# Changing a minibinder against chemotaxis protein CheX

The target is chemotaxis protein CheX from Angelakisella massiliensis.

Target sequence: MSIHQEVHCVLDRSMQDITKRFAGIQLMKDDVGLSENVCTVHTVLEGEHRAALLLHADMALLVRLAQNVMKQETVTSQDIEDVATEYFNVLCGRVAAGFFQIAHIPSRFQTPRFRPGKFIPESKSSCRHILTYNSEKDGSMQLICVGLPPNEEKNSIMPC

Starting binder sequence: MSEAVRKLIDALINFFISPGKYPEEKLKVLAKYYKEVKKEGLPKSDKNLFEAVLKALFPENPEEAVAELFKLMDEEVEKLEQ

Structure prediction before any mutation:
């Protein structure tokens, strides 16, 4: 199995397992696009190599996450942000542990940041993974992992 | 969610994903943050979020492992208060 395939498997298994354990939501891999009402939670994985890890999620699904976790029907926007942030925090932890198992390179990550709307990182790296999921009733999420500068490559020619 | 709860969750994640030489020292760090959370009180919504974090972190026997972790943290806090 290639390193690219191993990274993909870590991301996919982490995504499905954490979403089920954290909030009781079963995800299915699907290429259905996100709605117009999306939020992003994101961080930077740091270590020998840097990567952005981002979650785009339909607001409806984040509401469901918060309702399930807090065991209440009414949730505030702050509740949604708090739950989404800690969900992603745990997800990133599982991903970092999985990457360590692959490459034995420890990673750390910044406290995740939550923002409304889609956020697309500016990166010229061809190293990227995009995994799209839906829940049966509540919308979709998209997990993105993309390499970041300033990863310096020995012998590489500087792109722009 | 309170800042104390956020710090405790961050410490828990670090405890489970960082390789470490000294689990007892990591437990003392966890107990320090847990003590701060206990001083503030833990609203039901924050407790539910904290438990969801724990369930996600423990892949096997999560309920038993969560109860054991709380027991160990409580014991460390009692040592600090003596």
């Amino acid at each position: 199995m290639s390193i690219h395939q191993e990274v993909h498997c870590v991301l996919d298994r982490s995504m499905q397992d954490i979403t089920k354990r954290f909030a009781g939501i079963q995800l299915m891999k699907d290429d259905v696009g996100l709605s117009e009402n999306v939020c992003t939670v994101h961080t930077v994985l740091e270590g020998e190599h840097r990567a952005a890890l981002l979650l785009h999620a339909d607001m409806a699904l984040l509401v469901r996450l918060a309702q399930n976790v807090m065991k209440q029907e009414t949730v505030t926007s702050q509740d949604i942000e708090d739950v989404a942030t800690e969900y992603f925090n745990v997800l990133c932890g599982r991903v970092a542990a999985g990457f360590f198992q692959i490459a034995h390179i420890p990673s750390r990550f910044q406290t995740p940041r939550f923002r409304p709307g889609k956020f697309i990182p500016e990166s010229k790296s061809s190293c990227r993974h995009i995994l799209t999921y839906n829940s049966e009733k509540d919308g979709s999420m998209q997990l993105i992992c993309v390499g970041l500068p300033p990863n310096e490559e020995k012998n590489s020619i500087m792109p722009c | 969610m309170s800042e104390a709860v956020r710090k405790l969750i961050d410490a828990l994640i670090n405890f489970f994903i960082s390789p470490g030489k000294y689990p007892e020292e990591k437990l003392k760090v966890l107990a320090k943050y847990y003590k701060e959370v206990k001083k503030e009180g833990l609203p039901k919504s924050d407790k539910n979020l904290f438990e969801a974090v724990l369930k996600a972190l423990f892949p096997e026997n999560p309920e038993e492992a969560v109860a054991e972790l709380f027991k160990l943290m409580d014991e460390e806090v009692e040592k600090l208060e003596q």

All structures and binding outcomes described here are computed predictions, not measurements.

## M1N, L49K, V53Y and L57Y

Q: Binder M1 contacts target D82 and E86, while binder L49 nestles among target F22, V69, V83 and E86. Binder V53 rests on target V90, which binder L57 grazes. Is binding up, down or flat after M1N, L49K, V53Y and L57Y?

A: Far down, by prediction, so the starting design remains the reference, the best so far. The candidate cannot be placed reliably on the target. A charge in a largely nonpolar site and two bulky rings may spoil the fit, though no change is isolated.

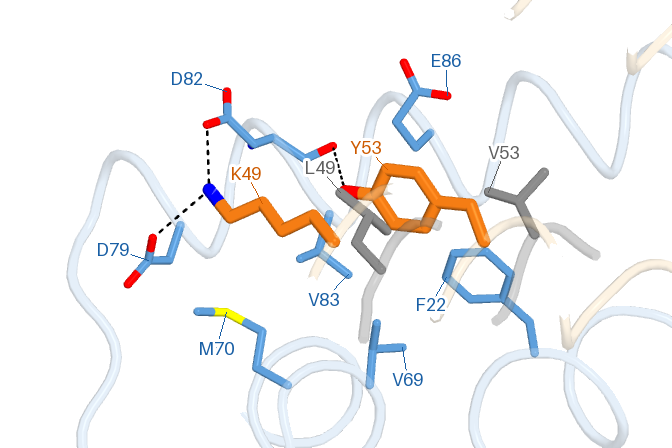
L49K and V53Y near target F22, V69, V83 and E86, with old side chains gray, new ones orange and target residues blue. The close-ups each come from a single predicted structure, whose polar contacts are dashed; the text counts only contacts that most of the models share.

## M1Y

Q: At the binder's N-terminus, M1 lies against target E86, and its backbone hydrogen-bonds to target D82. What is your best estimate: does M1Y strengthen, weaken or preserve binding?

A: It weakens binding, by this estimate, and is dropped. Tyrosine touches both target residues and hydrogen-bonds to E86, but the backbone bond to D82 disappears. The rigid ring may displace the terminus.

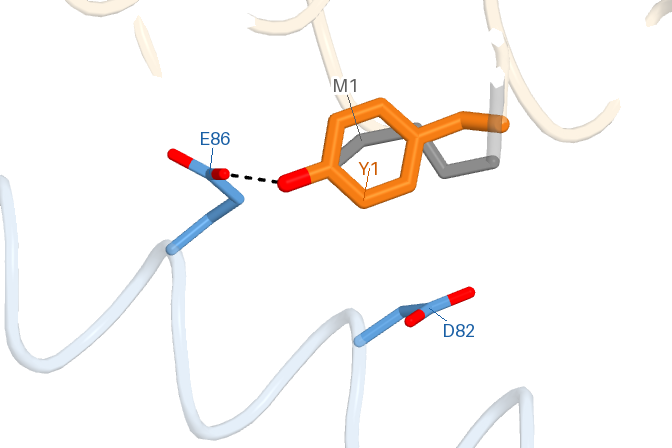
M1Y beside target D82 and E86.

## I17L, N48Q, K55E and L57F

Q: Binder I17 covers target G93 and A97, and binder N48 hydrogen-bonds to the backbone of target M70. Binder K55 and L57 brush target R21 and V90, respectively. How do I17L, N48Q, K55E and L57F alter the interaction?

A: The predicted interaction is greatly diminished, and the reference stands. With no trustworthy model of the complex, contacts cannot show which change is responsible.

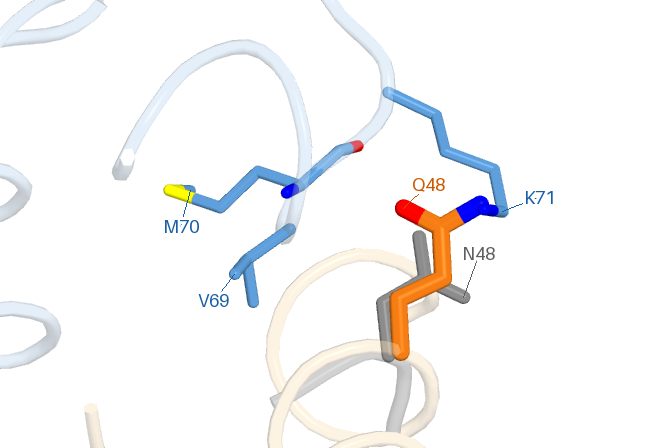
N48Q near target V69, M70 and K71.

## N48R, A52W, V53R and F58Q

Q: Along binder helix 3, N48 meets target M70, A52 fits against target F22 and V69, V53 touches target V90, and F58 skims target R21. Do N48R, A52W, V53R and F58Q improve, impair or maintain binding?

A: They are predicted to impair it severely, and none is kept. No dependable bound arrangement emerges. Tryptophan and arginine plausibly crowd the nonpolar surface where alanine and valine fit.

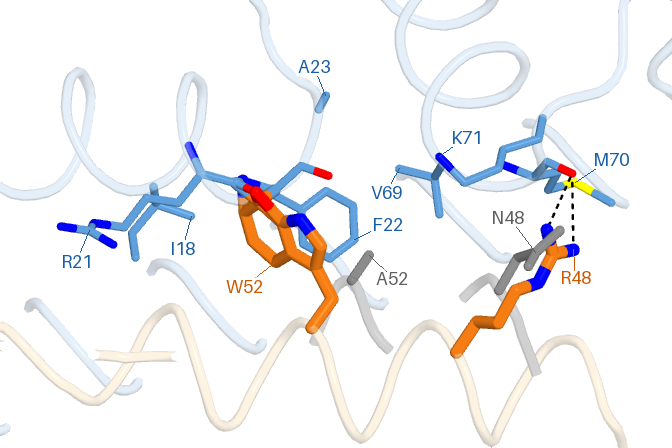
A52W and N48R near target F22, V69 and M70.

## I17Y and E81D

Q: I17, on binder helix 1, lies over target G93 and A97, while E81, on binder helix 4, has no lasting target contact. Up, down or flat: binding after I17Y and E81D?

A: Up, in the prediction, making this candidate the reference. Tyrosine keeps both contacts and adds target R94. Binder L49 reaches target D82 and binder E51 forms a salt bridge with target K71, although binder A56 loses its backbone hydrogen bond to target R94. A broad ring may suit the space above glycine, which has no side chain, but neither change is tested alone.

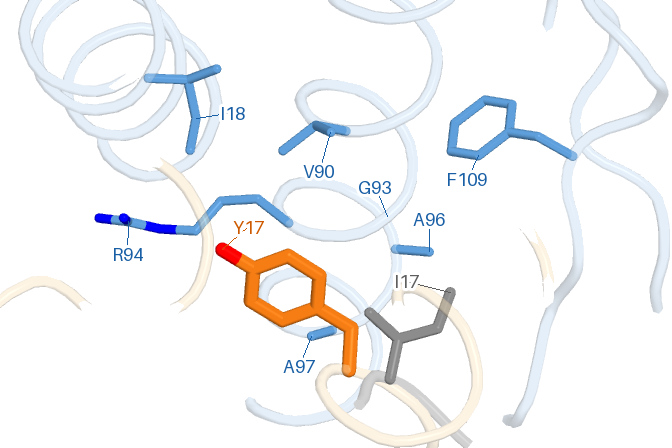
I17Y near target G93, R94 and A97.

## D10S, K44E, F58Y and D81E

Q: Binder D10 hydrogen-bonds to target N89 and sits near the like charge of target E86. Binder K44, F58 and D81 make no persistent contact. Would you expect D10S, K44E, F58Y and D81E to strengthen, weaken or preserve binding?

A: They roughly preserve it, by this estimate, and the reference stays. Serine only grazes target N89, and the other three remain off the interface. Relief from repulsion may offset the lost hydrogen bond.

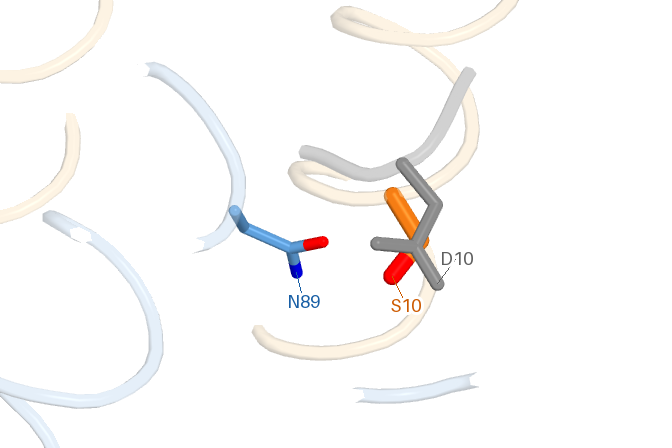
D10S beside target N89.

## P59G

Q: Binder P59, in the loop after helix 3, leans on target R21. How does P59G alter the interaction?

A: The predicted interaction is enhanced, and P59G joins the reference. Glycine hardly meets target R21, but the backbone of binder A56 now hydrogen-bonds to that arginine. Removing proline's constraining ring probably lets the end of the helix settle into this bond.

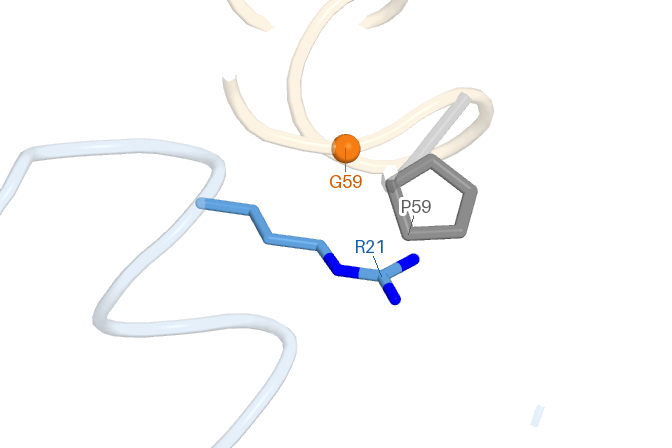
P59G beside target R21.

## M1L and D10E

Q: Binder M1 contacts target D82 and E86, and binder D10 hydrogen-bonds to target N89. Are M1L and D10E likely to improve, impair or maintain binding?

A: They are expected to maintain it, and neither is adopted. Leucine retains the backbone bond to target D82 and lies against both acidic residues, suggesting that it can stand in for methionine. Glutamate merely brushes target T111. The salt bridge from binder E51 to target K71 disappears without an evident net cost.

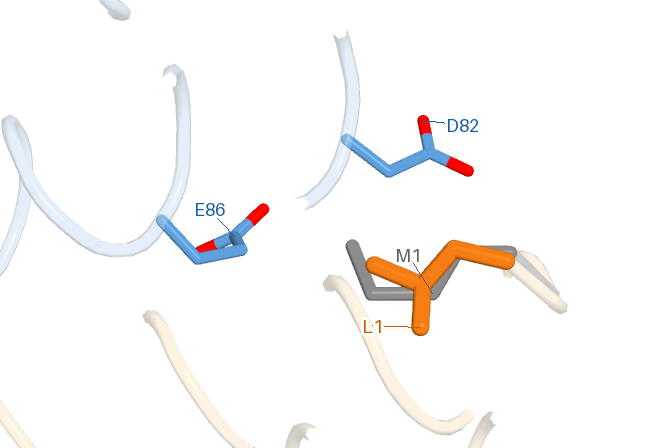
M1L beside target D82 and E86.

## I13P, V53A, K55Y and E60M

Q: Binder I13 rests on target N89 and V90, sharing the latter with binder V53. Binder K55 is near target K71, also positive, and binder E60 skims target K20. Is binding up, down or flat after I13P, V53A, K55Y and E60M?

A: Down, as computed, so the reference holds. Proline loses target V90 and alanine scarcely reaches it, although binder L57 now lies against it. Tyrosine grazes target R21, and methionine finds no partner. Binder D10, P19 and L49 each lose a contact too. Thinner nonpolar packing and a proline within helix 1 could both contribute.

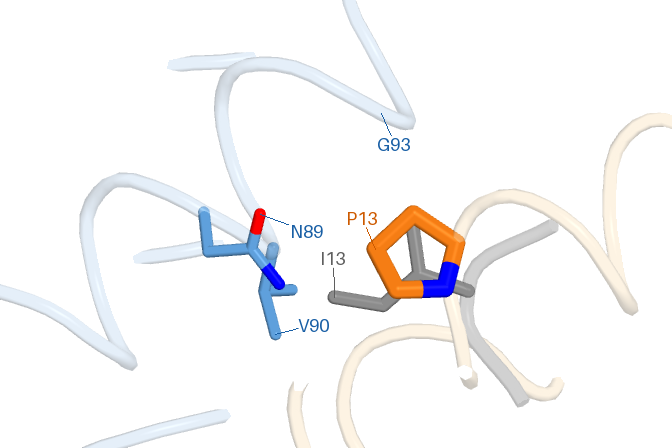
I13P near target N89, V90 and G93.

## L49I, E51K, E60D and F70Y

Q: Binder L49 touches target F22, V69, D82, V83 and E86, and binder E51 pairs with target K71. Binder E60 brushes target K20, while binder F70 has no stable contact. By your best estimate, do L49I, E51K, E60D and F70Y strengthen, weaken or preserve binding?

A: They strengthen it, by this estimate, and all four are carried forward. Isoleucine trades target F22 and V69 for M70, and the other new residues make no lasting contact, so the salt bridge is gone. Binder N48 gains target V69 but loses its hydrogen bond to target M70. Repacking around that methionine may help, though no single change can take the credit.

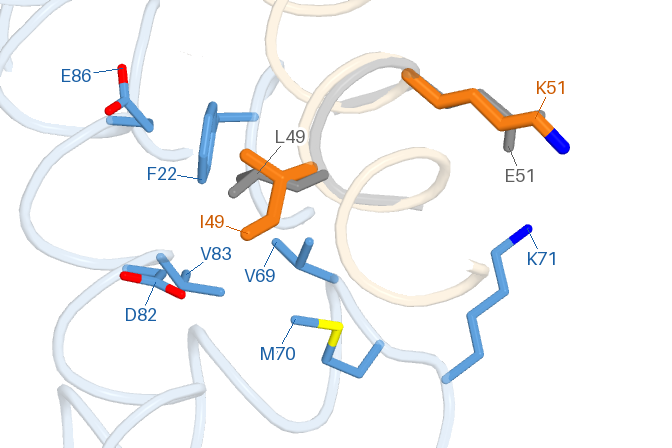
L49I and E51K near target M70, K71, V83 and E86.

## Y17F, S45V, A52S and A56V

Q: Binder Y17 covers target G93, R94 and A97, and binder S45 meets target M70. Binder A52 fits against target F22 and V69, and binder A56 against target F22 and V90. How do Y17F, S45V, A52S and A56V alter the interaction?

A: The modelled interaction is sharply diminished, and the reference is retained. All four positions keep their packing partners, and serine hydrogen-bonds to the backbone of target F22. However, binder V56 presses on target R21 without the backbone bond, binder N48 loses target V69, and binder I49 loses target M70. Enlarging the two alanines may unseat helix 3.

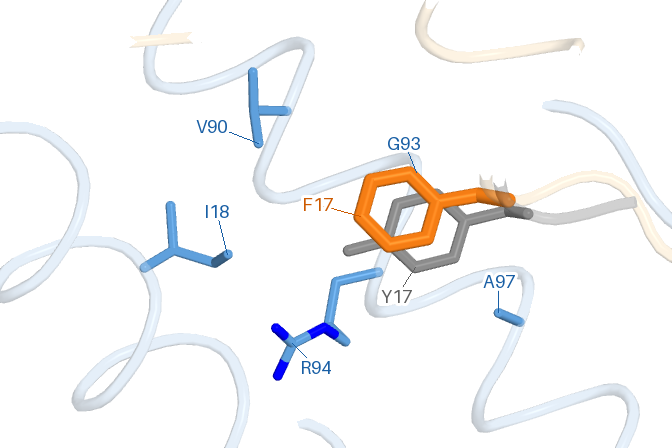
Y17F near target G93, R94 and A97.

## I13V and K26R

Q: Binder I13 touches target N89 and V90, while K26, on binder helix 2, is off the interface. Do I13V and K26R improve, impair or maintain binding?

A: They are predicted to maintain it, leaving the reference in place. Valine gives up target N89 but keeps V90, and arginine gains no steady partner. The nonpolar contact therefore seems the more important one.

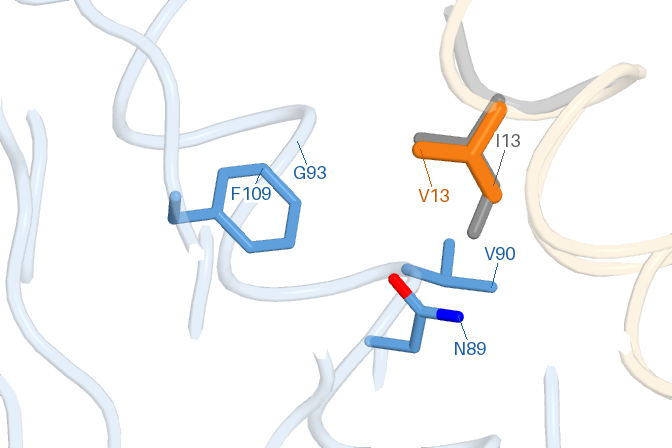
I13V near target N89 and V90.

## A56D

Q: Binder A56 tucks against target F22 and V90, with its backbone bonded to target R21. Up, down or flat: binding after A56D?

A: Far down, by prediction, and the change is discarded. This substitution alone leaves the binder without a reliable placement. Aspartate probably forces a larger, charged group into a tight nonpolar space, at a cost the nearby arginine cannot repay.

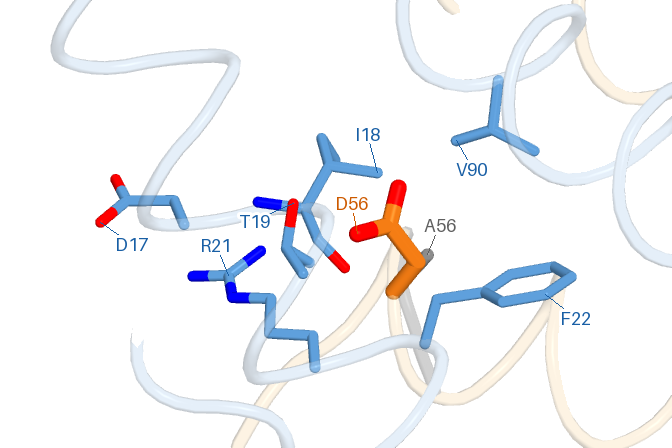
A56D laid onto the reference's pose, near target R21, F22 and V90.

## P19V, I49L, V53A and A56L

Q: Binder loop residue P19 rests on target F100, and binder I49 on target M70, D82, V83 and E86. Binder V53 and A56 share target V90, and the alanine also meets target R21 and F22. Would you estimate that P19V, I49L, V53A and A56L strengthen, weaken or preserve binding?

A: They weaken it greatly, by this estimate, so the reference stays. The complex is too uncertain to assign contacts. Crowding at binder position 56 would fit the valine and aspartate candidates, though the other changes may contribute.

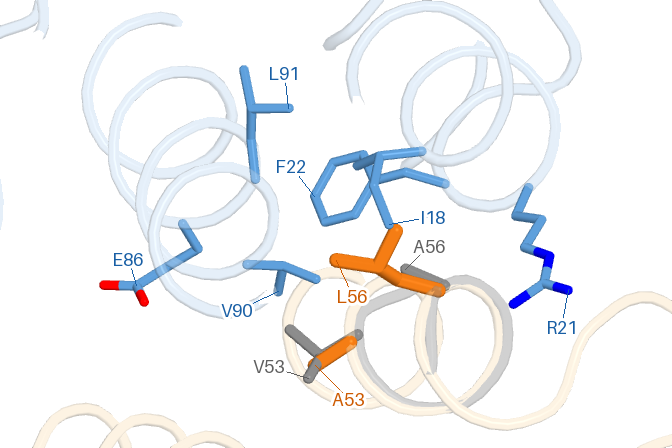
A56L and V53A laid onto the reference's pose, near target R21, F22 and V90.

## I13V and K55I

Q: Binder I13 lies on target N89 and V90, and binder K55 sits near the positive charge of target K71. How do I13V and K55I alter the interaction?

A: They leave the predicted interaction essentially unaltered and are not kept. Valine again holds target V90, while isoleucine settles against target R21. Removing the like-charge pairing brings no clear gain, suggesting that any repulsion is mild.

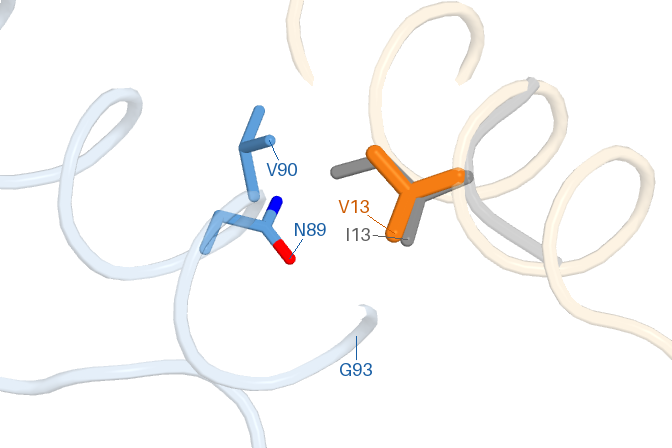
I13V near target N89, V90 and G93.

## Y17L, S45P, I49L and A52S

Q: Binder Y17 spans target G93, R94 and A97, binder S45 and I49 both touch target M70, and binder A52 meets target F22 and V69. Do Y17L, S45P, I49L and A52S improve, impair or maintain binding?

A: They are expected to impair it badly, and the reference stands. The binder shifts: its L17 reaches only target G93, its P45 skims target M70 and Q72, and its L49 lies on target F22, V69 and E86. Serine bonds to the backbone of target F22, but binder A56 loses its bond to target R21. Both helices appear less well seated, with no one change clearly responsible.

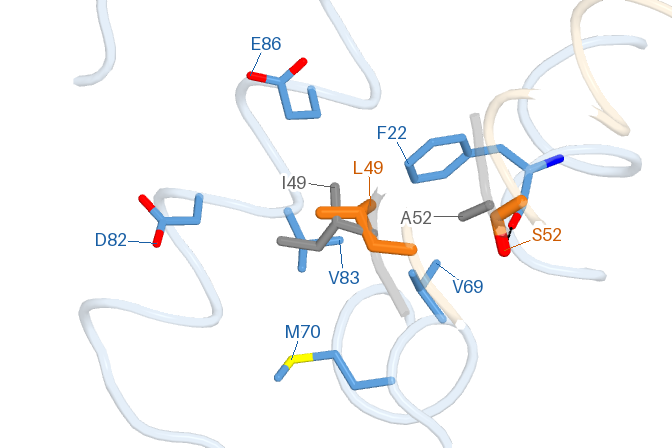
I49L and A52S near target F22, V69, M70 and E86.

## D10S

Q: Binder D10 now hydrogen-bonds to target N89 and T111, close to negatively charged target E86. Is binding up, down or flat after D10S alone?

A: Flat, as computed, so the reference keeps aspartate. Serine retains the bond to target N89. Losing the other bond may balance the relief from repulsion.

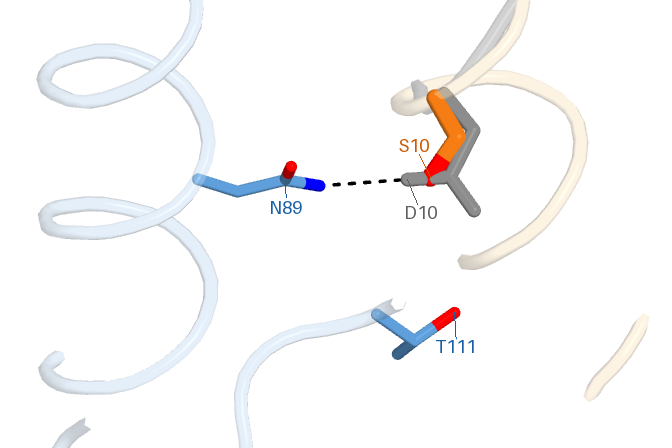
D10S beside target N89 and T111.

## What CheX wants from a binder

The best design overall carries I17Y, L49I, E51K, P59G, E60D, F70Y and E81D. It is predicted to bind far better than the start, with a confidently modelled interface.

Final binder sequence: MSEAVRKLIDALINFFYSPGKYPEEKLKVLAKYYKEVKKEGLPKSDKNIFKAVLKALFGDNPEEAVAELYKLMDEEVEKLDQ

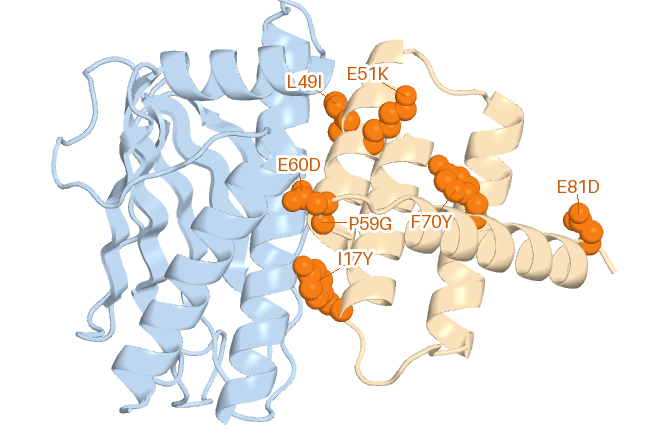
The whole final complex, with the target pale blue, the binder pale orange and side chains that differ from the start as orange spheres.

The predictions favor close packing by binder helices 1 and 3. On helix 1, they favor isoleucine or valine at 13 against target V90, and tyrosine at 17 over target G93, R94 and A97. On helix 3, they favor isoleucine at 49 beside target M70 and V83, valine at 53 against target V90, and small alanines at 52 and 56 against target F22. Most of these preferences are inferred from grouped changes.

Glycine at binder position 59 is favored, apparently because it lets the nearby backbone bond to target R21. Methionine or leucine suits binder position 1, while position 10 tolerates aspartate, glutamate or serine.

The predictions argue against tyrosine at binder position 1 and, strongly, aspartate at 56. Less directly, they discourage proline within the contacting helices, and added bulk or charge where helix 3 meets target F22, V69 and V90.